# Mutating a minibinder against a rubrerythrin domain

The target is a rubrerythrin diiron-binding domain-containing protein from Candidatus Thermoplasmatota.

Target sequence: MCSVKRKTEGFYTANEITPSMNNTDLKITTQEEFLSLFGKAYWLETQFENIMQWQAYMTIKNENYRNALFQISHDSEKHKIILTQLITHLKEVTVKNLEDYAGLKEKEIDFKGKWDEEIITELLKNEHLALDLYTKLHTFTDKEFLKKIWTGSNSDQFFKHLEFLIKEEKKHITLLTPLAGKLERIL

Starting minibinder: MNKEIYKKAIELIEKYGIETAYKILTKNGMSTYLILAIIKYYKGEITEEELEEIFDKVHKEYNQ

Predicted starting complex, target first:
Amino acid sequence: MCSVKRKTEGFYTANEITPSMNNTDLKITTQEEFLSLFGKAYWLETQFENIMQWQAYMTIKNENYRNALFQISHDSEKHKIILTQLITHLKEVTVKNLEDYAGLKEKEIDFKGKWDEEIITELLKNEHLALDLYTKLHTFTDKEFLKKIWTGSNSDQFFKHLEFLIKEEKKHITLLTPLAGKLERIL
Amino acid sequence: MNKEIYKKAIELIEKYGIETAYKILTKNGMSTYLILAIIKYYKGEITEEELEEIFDKVHKEYNQ
Repeated sequence: MCSVKRKTEGFYTANEITPSMNNTDLKITTQEEFLSLFGKAYWLETQFENIMQWQAYMTIKNENYRNALFQISHDSEKHKIILTQLITHLKEVTVKNLEDYAGLKEKEIDFKGKWDEEIITELLKNEHLALDLYTKLHTFTDKEFLKKIWTGSNSDQFFKHLEFLIKEEKKHITLLTPLAGKLERIL
Repeated sequence: MNKEIYKKAIELIEKYGIETAYKILTKNGMSTYLILAIIKYYKGEITEEELEEIFDKVHKEYNQ
């Protein structure tokens, strides 16, 4: 029984069966699956996040929240640089390939009429999505597969960059989580 | 060189407004971070020295 259908939040444990997240059947071993995940991460960091941060910064009224967004935008610039450098190491990977495999389309982002905490909640959802994508890439990319598509001898750099990106997303989640509110705004 | 870049950005803000300037600047490849830094300087929230430090830092990071 190689199928793993478990919930994402508990994929290190099982209610009935002991499927392992380190099982080789869960590895990313095809270019299609790899580019789908990597393309989503690339597109998220280089396109969607920038527009979202701008709209949030220009709409949010709380200055402490705006200062947090300013710092996060600096981190986003560094993440874009890292992802662009990683692409140069991946054989036969282009921006066009990433767009085709990712299947993502730019969404319209409009925060008008939203409370500051609602906007932060949407940003937080984006940070969790990025963390999930990087974690899947780090955990499940098969090392022998990666070696085949990597130029040069040090494909371990891919995993080291993902570790950094994961830490960065966790930092952003830690920063934003206290700012996000569950309270319905009462005027 | 940094001065030419952000002074031109400020001219765009003054001529067209912040939203339109953002669109122009991003089409020319400027990051949201740098655009926000320029806006903070334009509004008096940071000094010119602080803006120069931000530009120098980004330049360093880009060339790593």

Every structure here is computed, and every effect on binding is judged from those models rather than measured.

Candidate 1 has alanine in place of Tyr33, a residue in the binder's third helix that lies against the target's Phe70, Ser73 and His74. Predicted binding is greatly reduced, and no reliable complex emerges. A methyl group probably cannot cover the surface that the ring did. The starting design remains the parent, the best design so far.

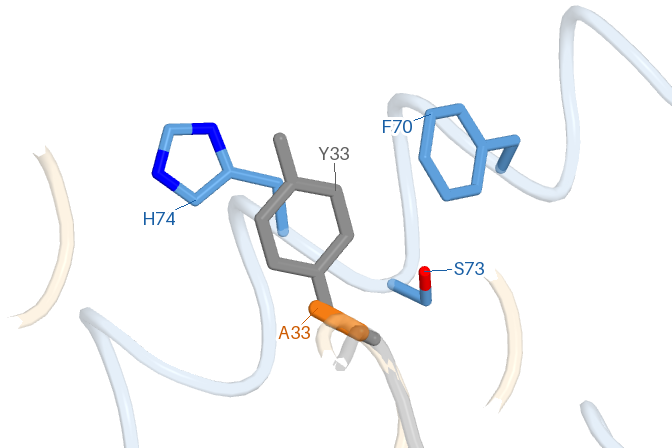
Alanine in place of Tyr33, overlaid on the parent's pose near target Phe70, Ser73 and His74, with the old side chain gray, the new one orange and target residues blue. In every panel, a dashed line is a polar contact in that particular model; the description keeps to bonds found in a majority of the models.

Candidate 2 puts isoleucine in place of Glu19, which hydrogen-bonds from the second helix to the target's Trp54. It comes out far behind in the prediction. Isoleucine only grazes Trp54 and its side chain cannot accept a hydrogen bond, which likely explains the loss.

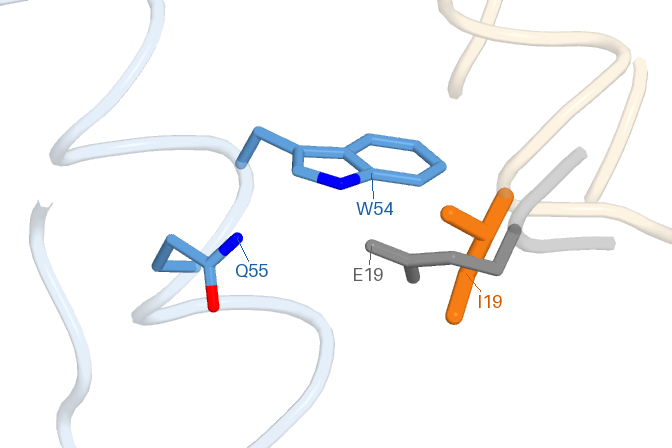
Isoleucine in place of Glu19, with target Trp54 and Gln55.

Candidate 3 has valine in place of Ile39, a third-helix residue resting on the target's Trp54. Predicted binding is improved, and this becomes the parent. Valine keeps the contact, and the binder's Ile35 now reaches Trp54 too. Trimming one carbon may let the helix settle closer around the ring.

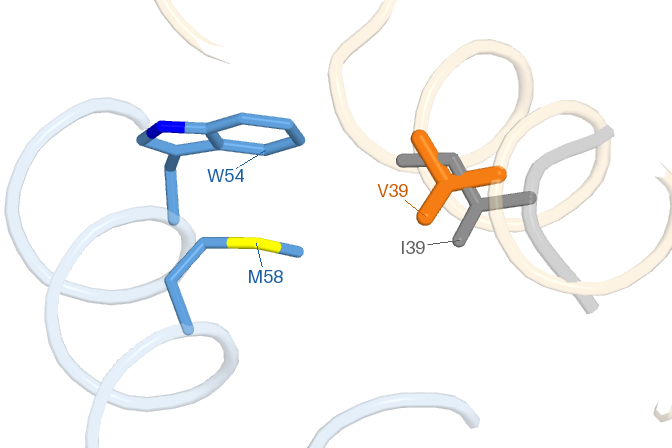
Valine in place of Ile39, with target Trp54 and Met58.

Candidate 4 tries isoleucine in place of Leu36, which sits in the third helix against the target's Trp54, Tyr57 and Phe70. Predicted binding is essentially unchanged, so the parent stays. Isoleucine meets the same rings, and the binder's Thr32 gains a hydrogen bond to the backbone of target Asn50. Either isomer seems to suit this aromatic patch.

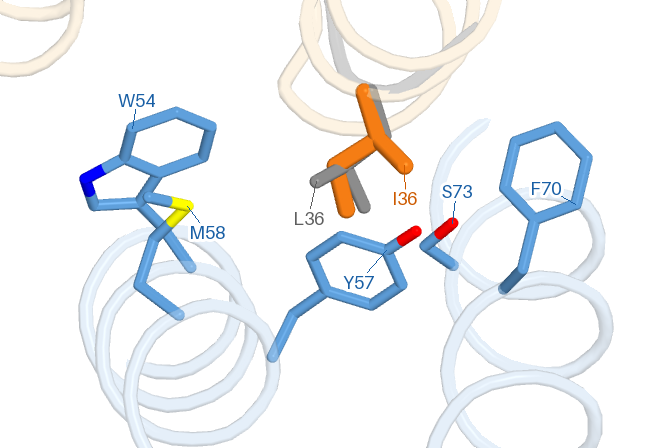
Isoleucine in place of Leu36, with target Trp54, Tyr57 and Phe70.

Candidate 5 carries threonine in place of Glu61, a fourth-helix residue that hydrogen-bonds to the target's His74 and leans on His74 and Lys78. Predicted binding is weaker. Threonine touches target Ile81 instead, and the binder's Lys57 also loses His74. The shorter, uncharged side chain probably cannot reach glutamate's partners.

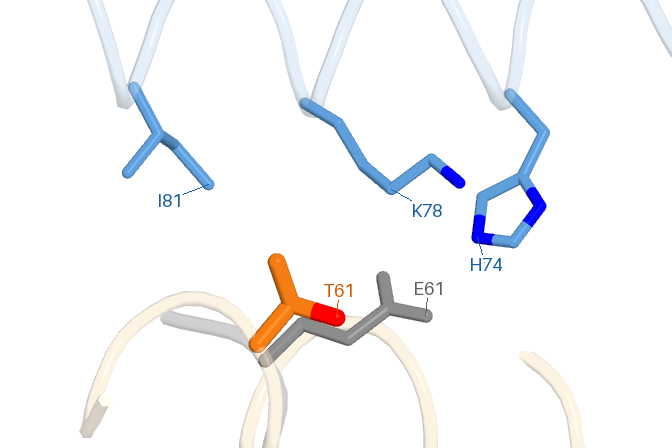
Threonine in place of Glu61, with target His74, Lys78 and Ile81.

Candidate 6 combines lysine in place of Glu19, alanine in place of Tyr22, serine in place of Tyr33 and alanine in place of Leu36. All but Tyr33 touch the target's Trp54; Tyr33 and Leu36 share its Phe70. The candidate falls far behind, with no trustworthy predicted pose. Losing so much packing surface is a plausible cause, though no mutation can be singled out.

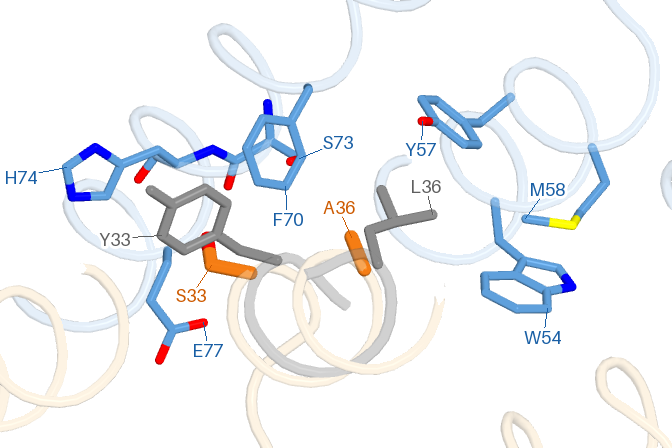
Alanine in place of Leu36 and serine in place of Tyr33, overlaid on the parent's pose near target Trp54, Tyr57, Phe70 and His74.

Candidate 7 has alanine in place of Tyr22, aspartate in place of Tyr33, glutamate in place of Ala37 and phenylalanine in place of Tyr62. In the parent, Tyr22 touches the target's Trp54, Tyr33 and Ala37 its Phe70, and Tyr62 its Ile81. Predicted binding is much weaker, and the binder's placement is uncertain. Carboxylates beside the nonpolar Phe70 may be costly, as may the missing rings.

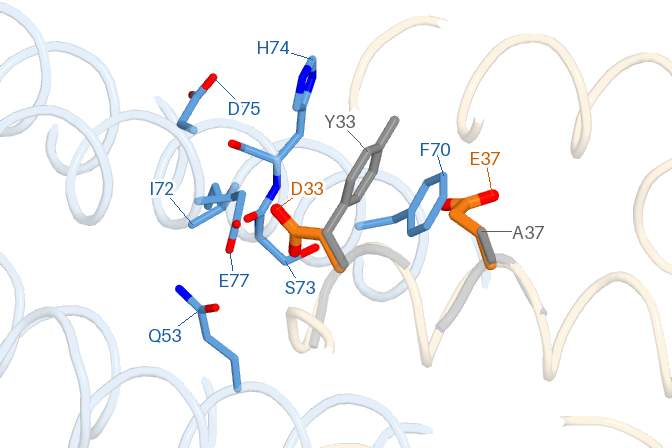
Aspartate in place of Tyr33 and glutamate in place of Ala37, overlaid on the parent's pose near target Phe70, Ser73 and His74.

Candidate 8 brings arginine in place of Tyr6, glycine in place of Ser31, isoleucine in place of Leu36 and glutamine in place of Lys57. Tyr6 has no steady target contact, loop residue Ser31 touches the target's Glu77, Leu36 its aromatic patch, and Lys57 its His74. This candidate comes out ahead in the prediction, and the whole set passes into the new parent. Arg6 makes no steady contact either, Gly31 and Gln57 only brush the target, and Ile36 keeps the same partners. The binder's Thr32 now hydrogen-bonds to both the backbone and side chain of target Asn50, while binder Lys40 loses a hydrogen bond to target Tyr57 and binder Glu45 a salt bridge to target Arg66. Glycine may help its neighbor Thr32 approach, but the credit cannot be assigned; Ile36 alone made little difference.

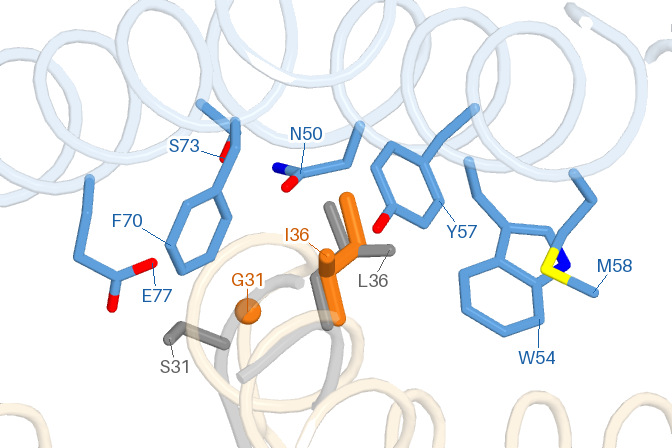
Isoleucine in place of Leu36 and glycine in place of Ser31, with target Asn50, Trp54, Tyr57, Phe70 and Glu77.

Candidate 9 places phenylalanine in place of Tyr33, over the target's Phe70, Ser73 and His74. The prediction is about level with the parent, which is retained. Phenylalanine keeps these contacts, and the binder's Gln57 settles against His74. Taken with the alanine result, this suggests that the ring matters and the hydroxyl is dispensable.

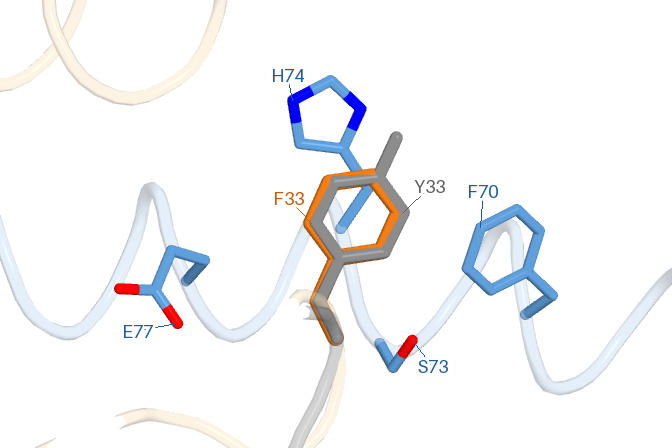
Phenylalanine in place of Tyr33, with target Phe70, Ser73 and His74.

Candidate 10 has tyrosine in place of Lys40, which lies in the third helix against the target's Phe70. Predicted binding drops sharply, leaving no dependable pose. A rigid ring may not fit where a flexible chain did, but there are no contacts to confirm this.

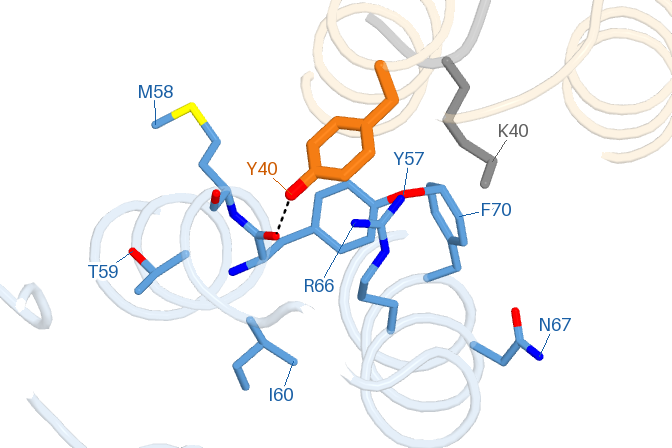
Tyrosine in place of Lys40, with target Tyr57, Arg66, Asn67 and Phe70.

Candidate 11 tests alanine in place of Tyr22, a second-helix residue packed against the target's Trp54. Predicted binding is greatly reduced. Alanine still touches Trp54, but the binder's Glu19 loses its hydrogen bond there, and its Ile54 parts from target Phe70. The large ring seems to brace the wider interface.

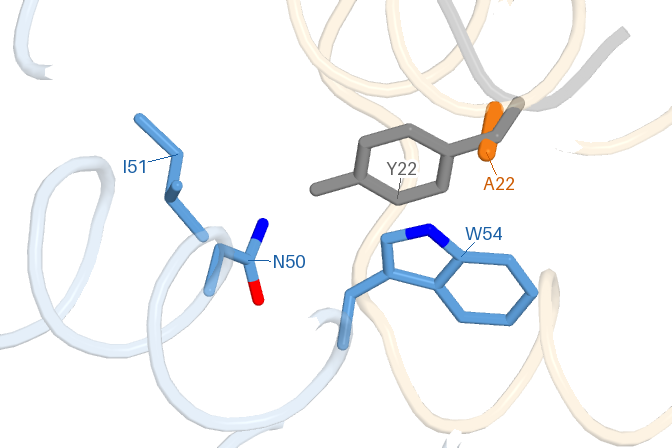
Alanine in place of Tyr22, with target Asn50, Ile51 and Trp54.

Candidate 12 has proline in place of Ile18, phenylalanine in place of Tyr33, valine in place of Ala37 and lysine in place of Tyr62. Ile18 touches the target's Trp54, Tyr33 and Ala37 its Phe70, and Tyr62 its Ile81 and Glu77, hydrogen-bonding to the latter. It comes out behind in the prediction. Much of the packing survives, Pro18 adds target Met58, and Lys62 forms a salt bridge with Glu77. The binder's Glu19 and Tyr22 gain hydrogen bonds, but its Thr32 loses part of its bonding to target Asn50 and its contact with Gln53, which may outweigh those gains.

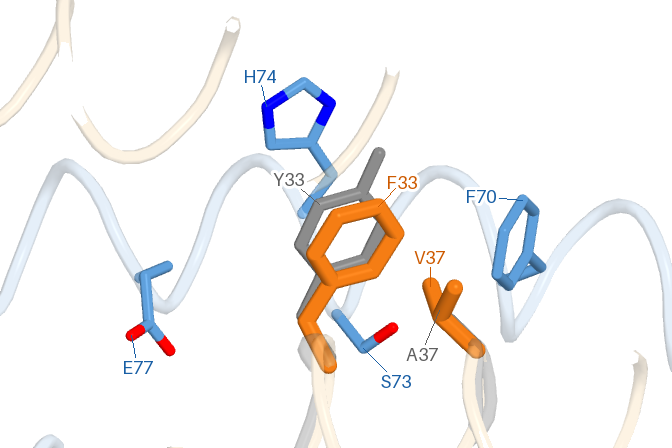
Phenylalanine in place of Tyr33 and valine in place of Ala37, with target Phe70, Ser73 and His74.

Candidate 13 combines glutamate in place of Tyr33, valine in place of Ile35, glycine in place of Ala37 and alanine in place of Glu61. The original residues cover the target's Trp54, Phe70 and His74 between them. Predicted binding is far weaker, without a credible pose. Removing the ring at position 33 could suffice, and glycine may also loosen the helix.

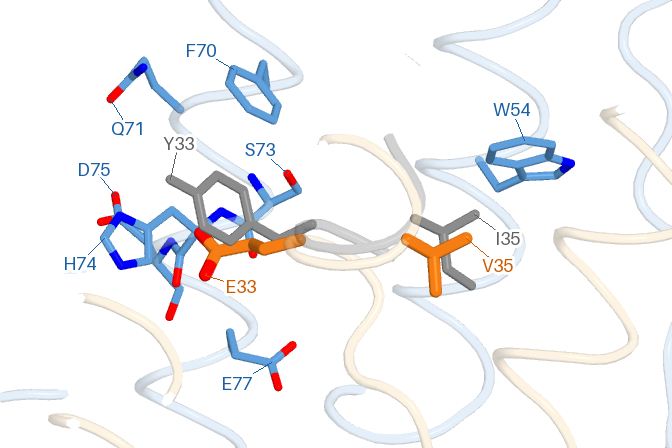
Glutamate in place of Tyr33 and valine in place of Ile35, overlaid on the parent's pose near target Trp54, Phe70 and His74.

Candidate 14 carries tryptophan in place of Glu19, arginine in place of Gly31, leucine in place of Ile36 and glutamine in place of Tyr62. Glu19 and Tyr62 hydrogen-bond to the target's Trp54 and Glu77 respectively, Gly31 skims its Asn50 and Glu77, and Ile36 occupies its aromatic patch. The prediction puts it far behind and finds no convincing complex. Leucine served at position 36 earlier, so the other mutations are likelier causes.

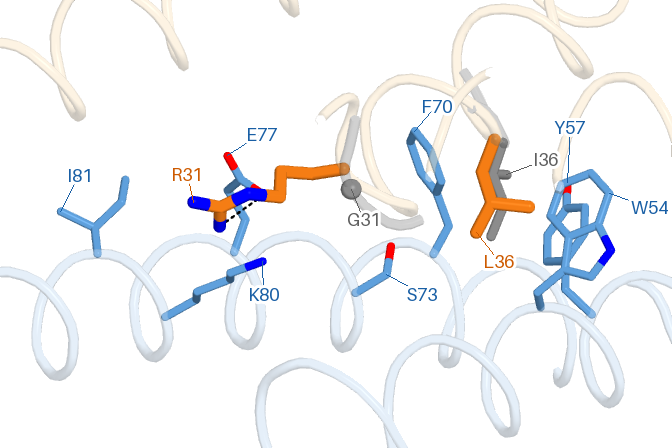
Leucine in place of Ile36 and arginine in place of Gly31, with target Trp54, Tyr57, Phe70 and Glu77.

Candidate 15 has phenylalanine in place of Ile36, amid the target's Trp54, Tyr57 and Phe70. Predicted binding is much reduced. The ring additionally reaches target Gln53 and Ser73, yet the binder's Thr32 loses hydrogen bonds to Asn50 and its Glu19 no longer packs against Trp54. The extra bulk probably wedges neighboring contacts apart: touching more residues need not mean fitting better.

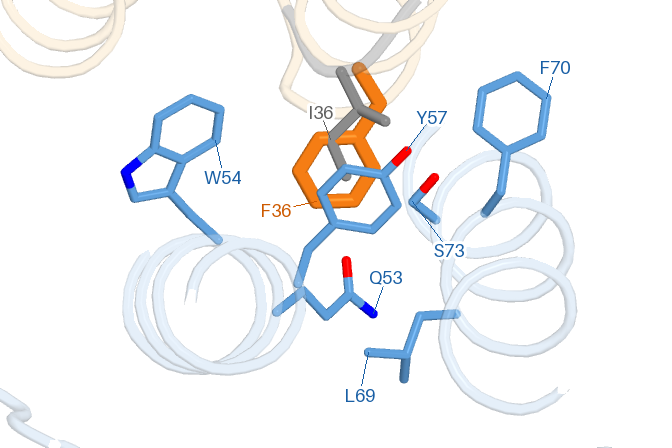
Phenylalanine in place of Ile36, with target Gln53, Trp54, Tyr57, Phe70 and Ser73.

Candidate 16 has tyrosine in place of Glu19, leucine in place of Tyr22, valine in place of Ala37 and tyrosine in place of Val39. Ala37 touches the target's Phe70, and the others surround its Trp54. It trails the parent by a wide margin, with no reliable predicted pose. Crowding around Trp54 is one possible explanation.

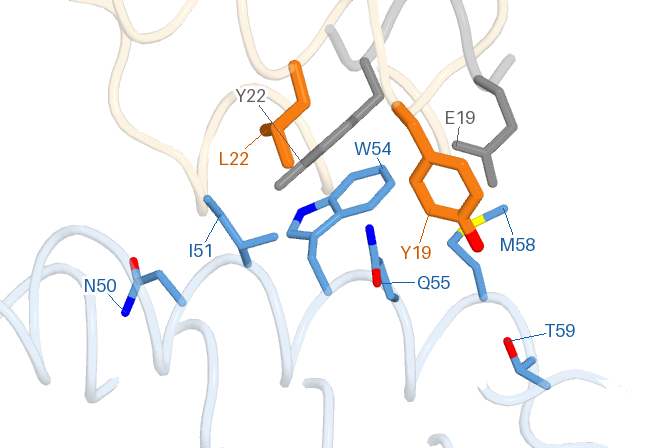
Tyrosine in place of Glu19 and leucine in place of Tyr22, with target Ile51, Trp54 and Met58.

Candidate 17 puts phenylalanine in place of Tyr62, which hydrogen-bonds from the fourth helix to the target's Glu77 and packs against Glu77 and Ile81. Predicted binding is weaker. The ring keeps its packing and adds target Lys78, but the hydrogen bond is gone. The binder's Thr32 trades some bonding to target Asn50 for a bond to Glu77, and binder Glu45 regains target Arg66. This hydroxyl, unlike that of Tyr33, appears to help position the binder.

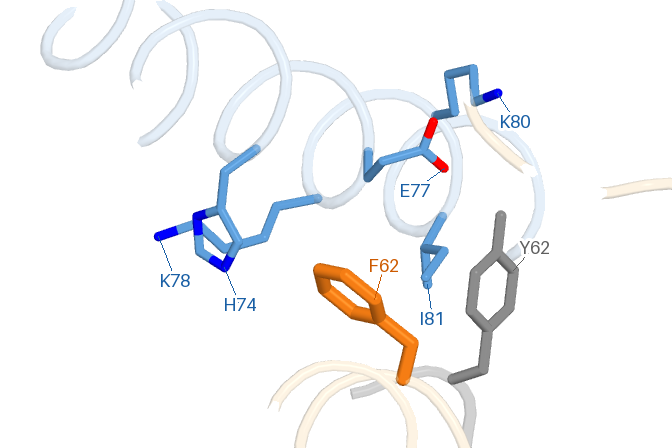
Phenylalanine in place of Tyr62, with target Glu77, Lys78 and Ile81.

Candidate 18 brings phenylalanine in place of Tyr33, glutamine in place of Lys40, arginine in place of Glu61 and tryptophan in place of Tyr62. The first pair of old residues touches the target's Phe70, while Glu61 and Tyr62 hydrogen-bond to its His74 and Glu77. Predicted binding is greatly reduced, and the pose is unresolved. Phe33 was tolerated alone, so suspicion falls on the rest, including a positive charge near target Lys78.

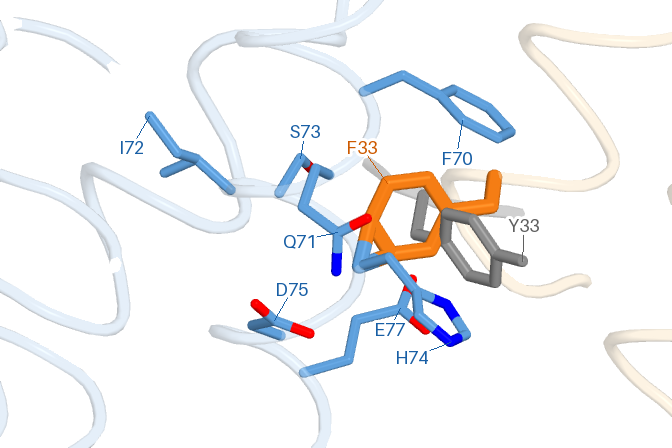
Phenylalanine in place of Tyr33, with target Phe70, Ser73, His74 and Glu77.

The best design overall is candidate 8, which carries Arg6, Gly31, Ile36, Val39 and Gln57. Its modelled interface is confident, and its predicted binding is far stronger than that of the starting design.

Final sequence: MNKEIRKKAIELIEKYGIETAYKILTKNGMGTYLIIAIVKYYKGEITEEELEEIFDQVHKEYNQ

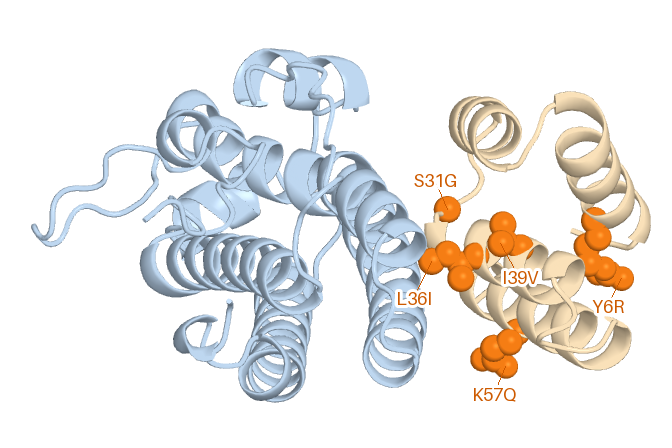
The final complex, with the target pale blue, the binder pale orange and side chains that differ from the start as orange spheres.

The predictions favor a binder that fits closely around the target's Trp54 and Phe70. At Trp54, they favor binder Tyr22 for its large ring, Glu19 for its hydrogen bond and a compact valine at position 39. Position 36 suits leucine or isoleucine, and position 33 an aromatic ring, either tyrosine or phenylalanine. Around this core, the preferred polar contacts join binder Thr32 to target Asn50, Glu61 to His74 and Tyr62 to Glu77. The models argue against shrinking positions 22 or 33 to alanine, putting aromatic bulk at 36 or 40, and removing the hydrogen-bonding groups of Glu19, Glu61 or Tyr62.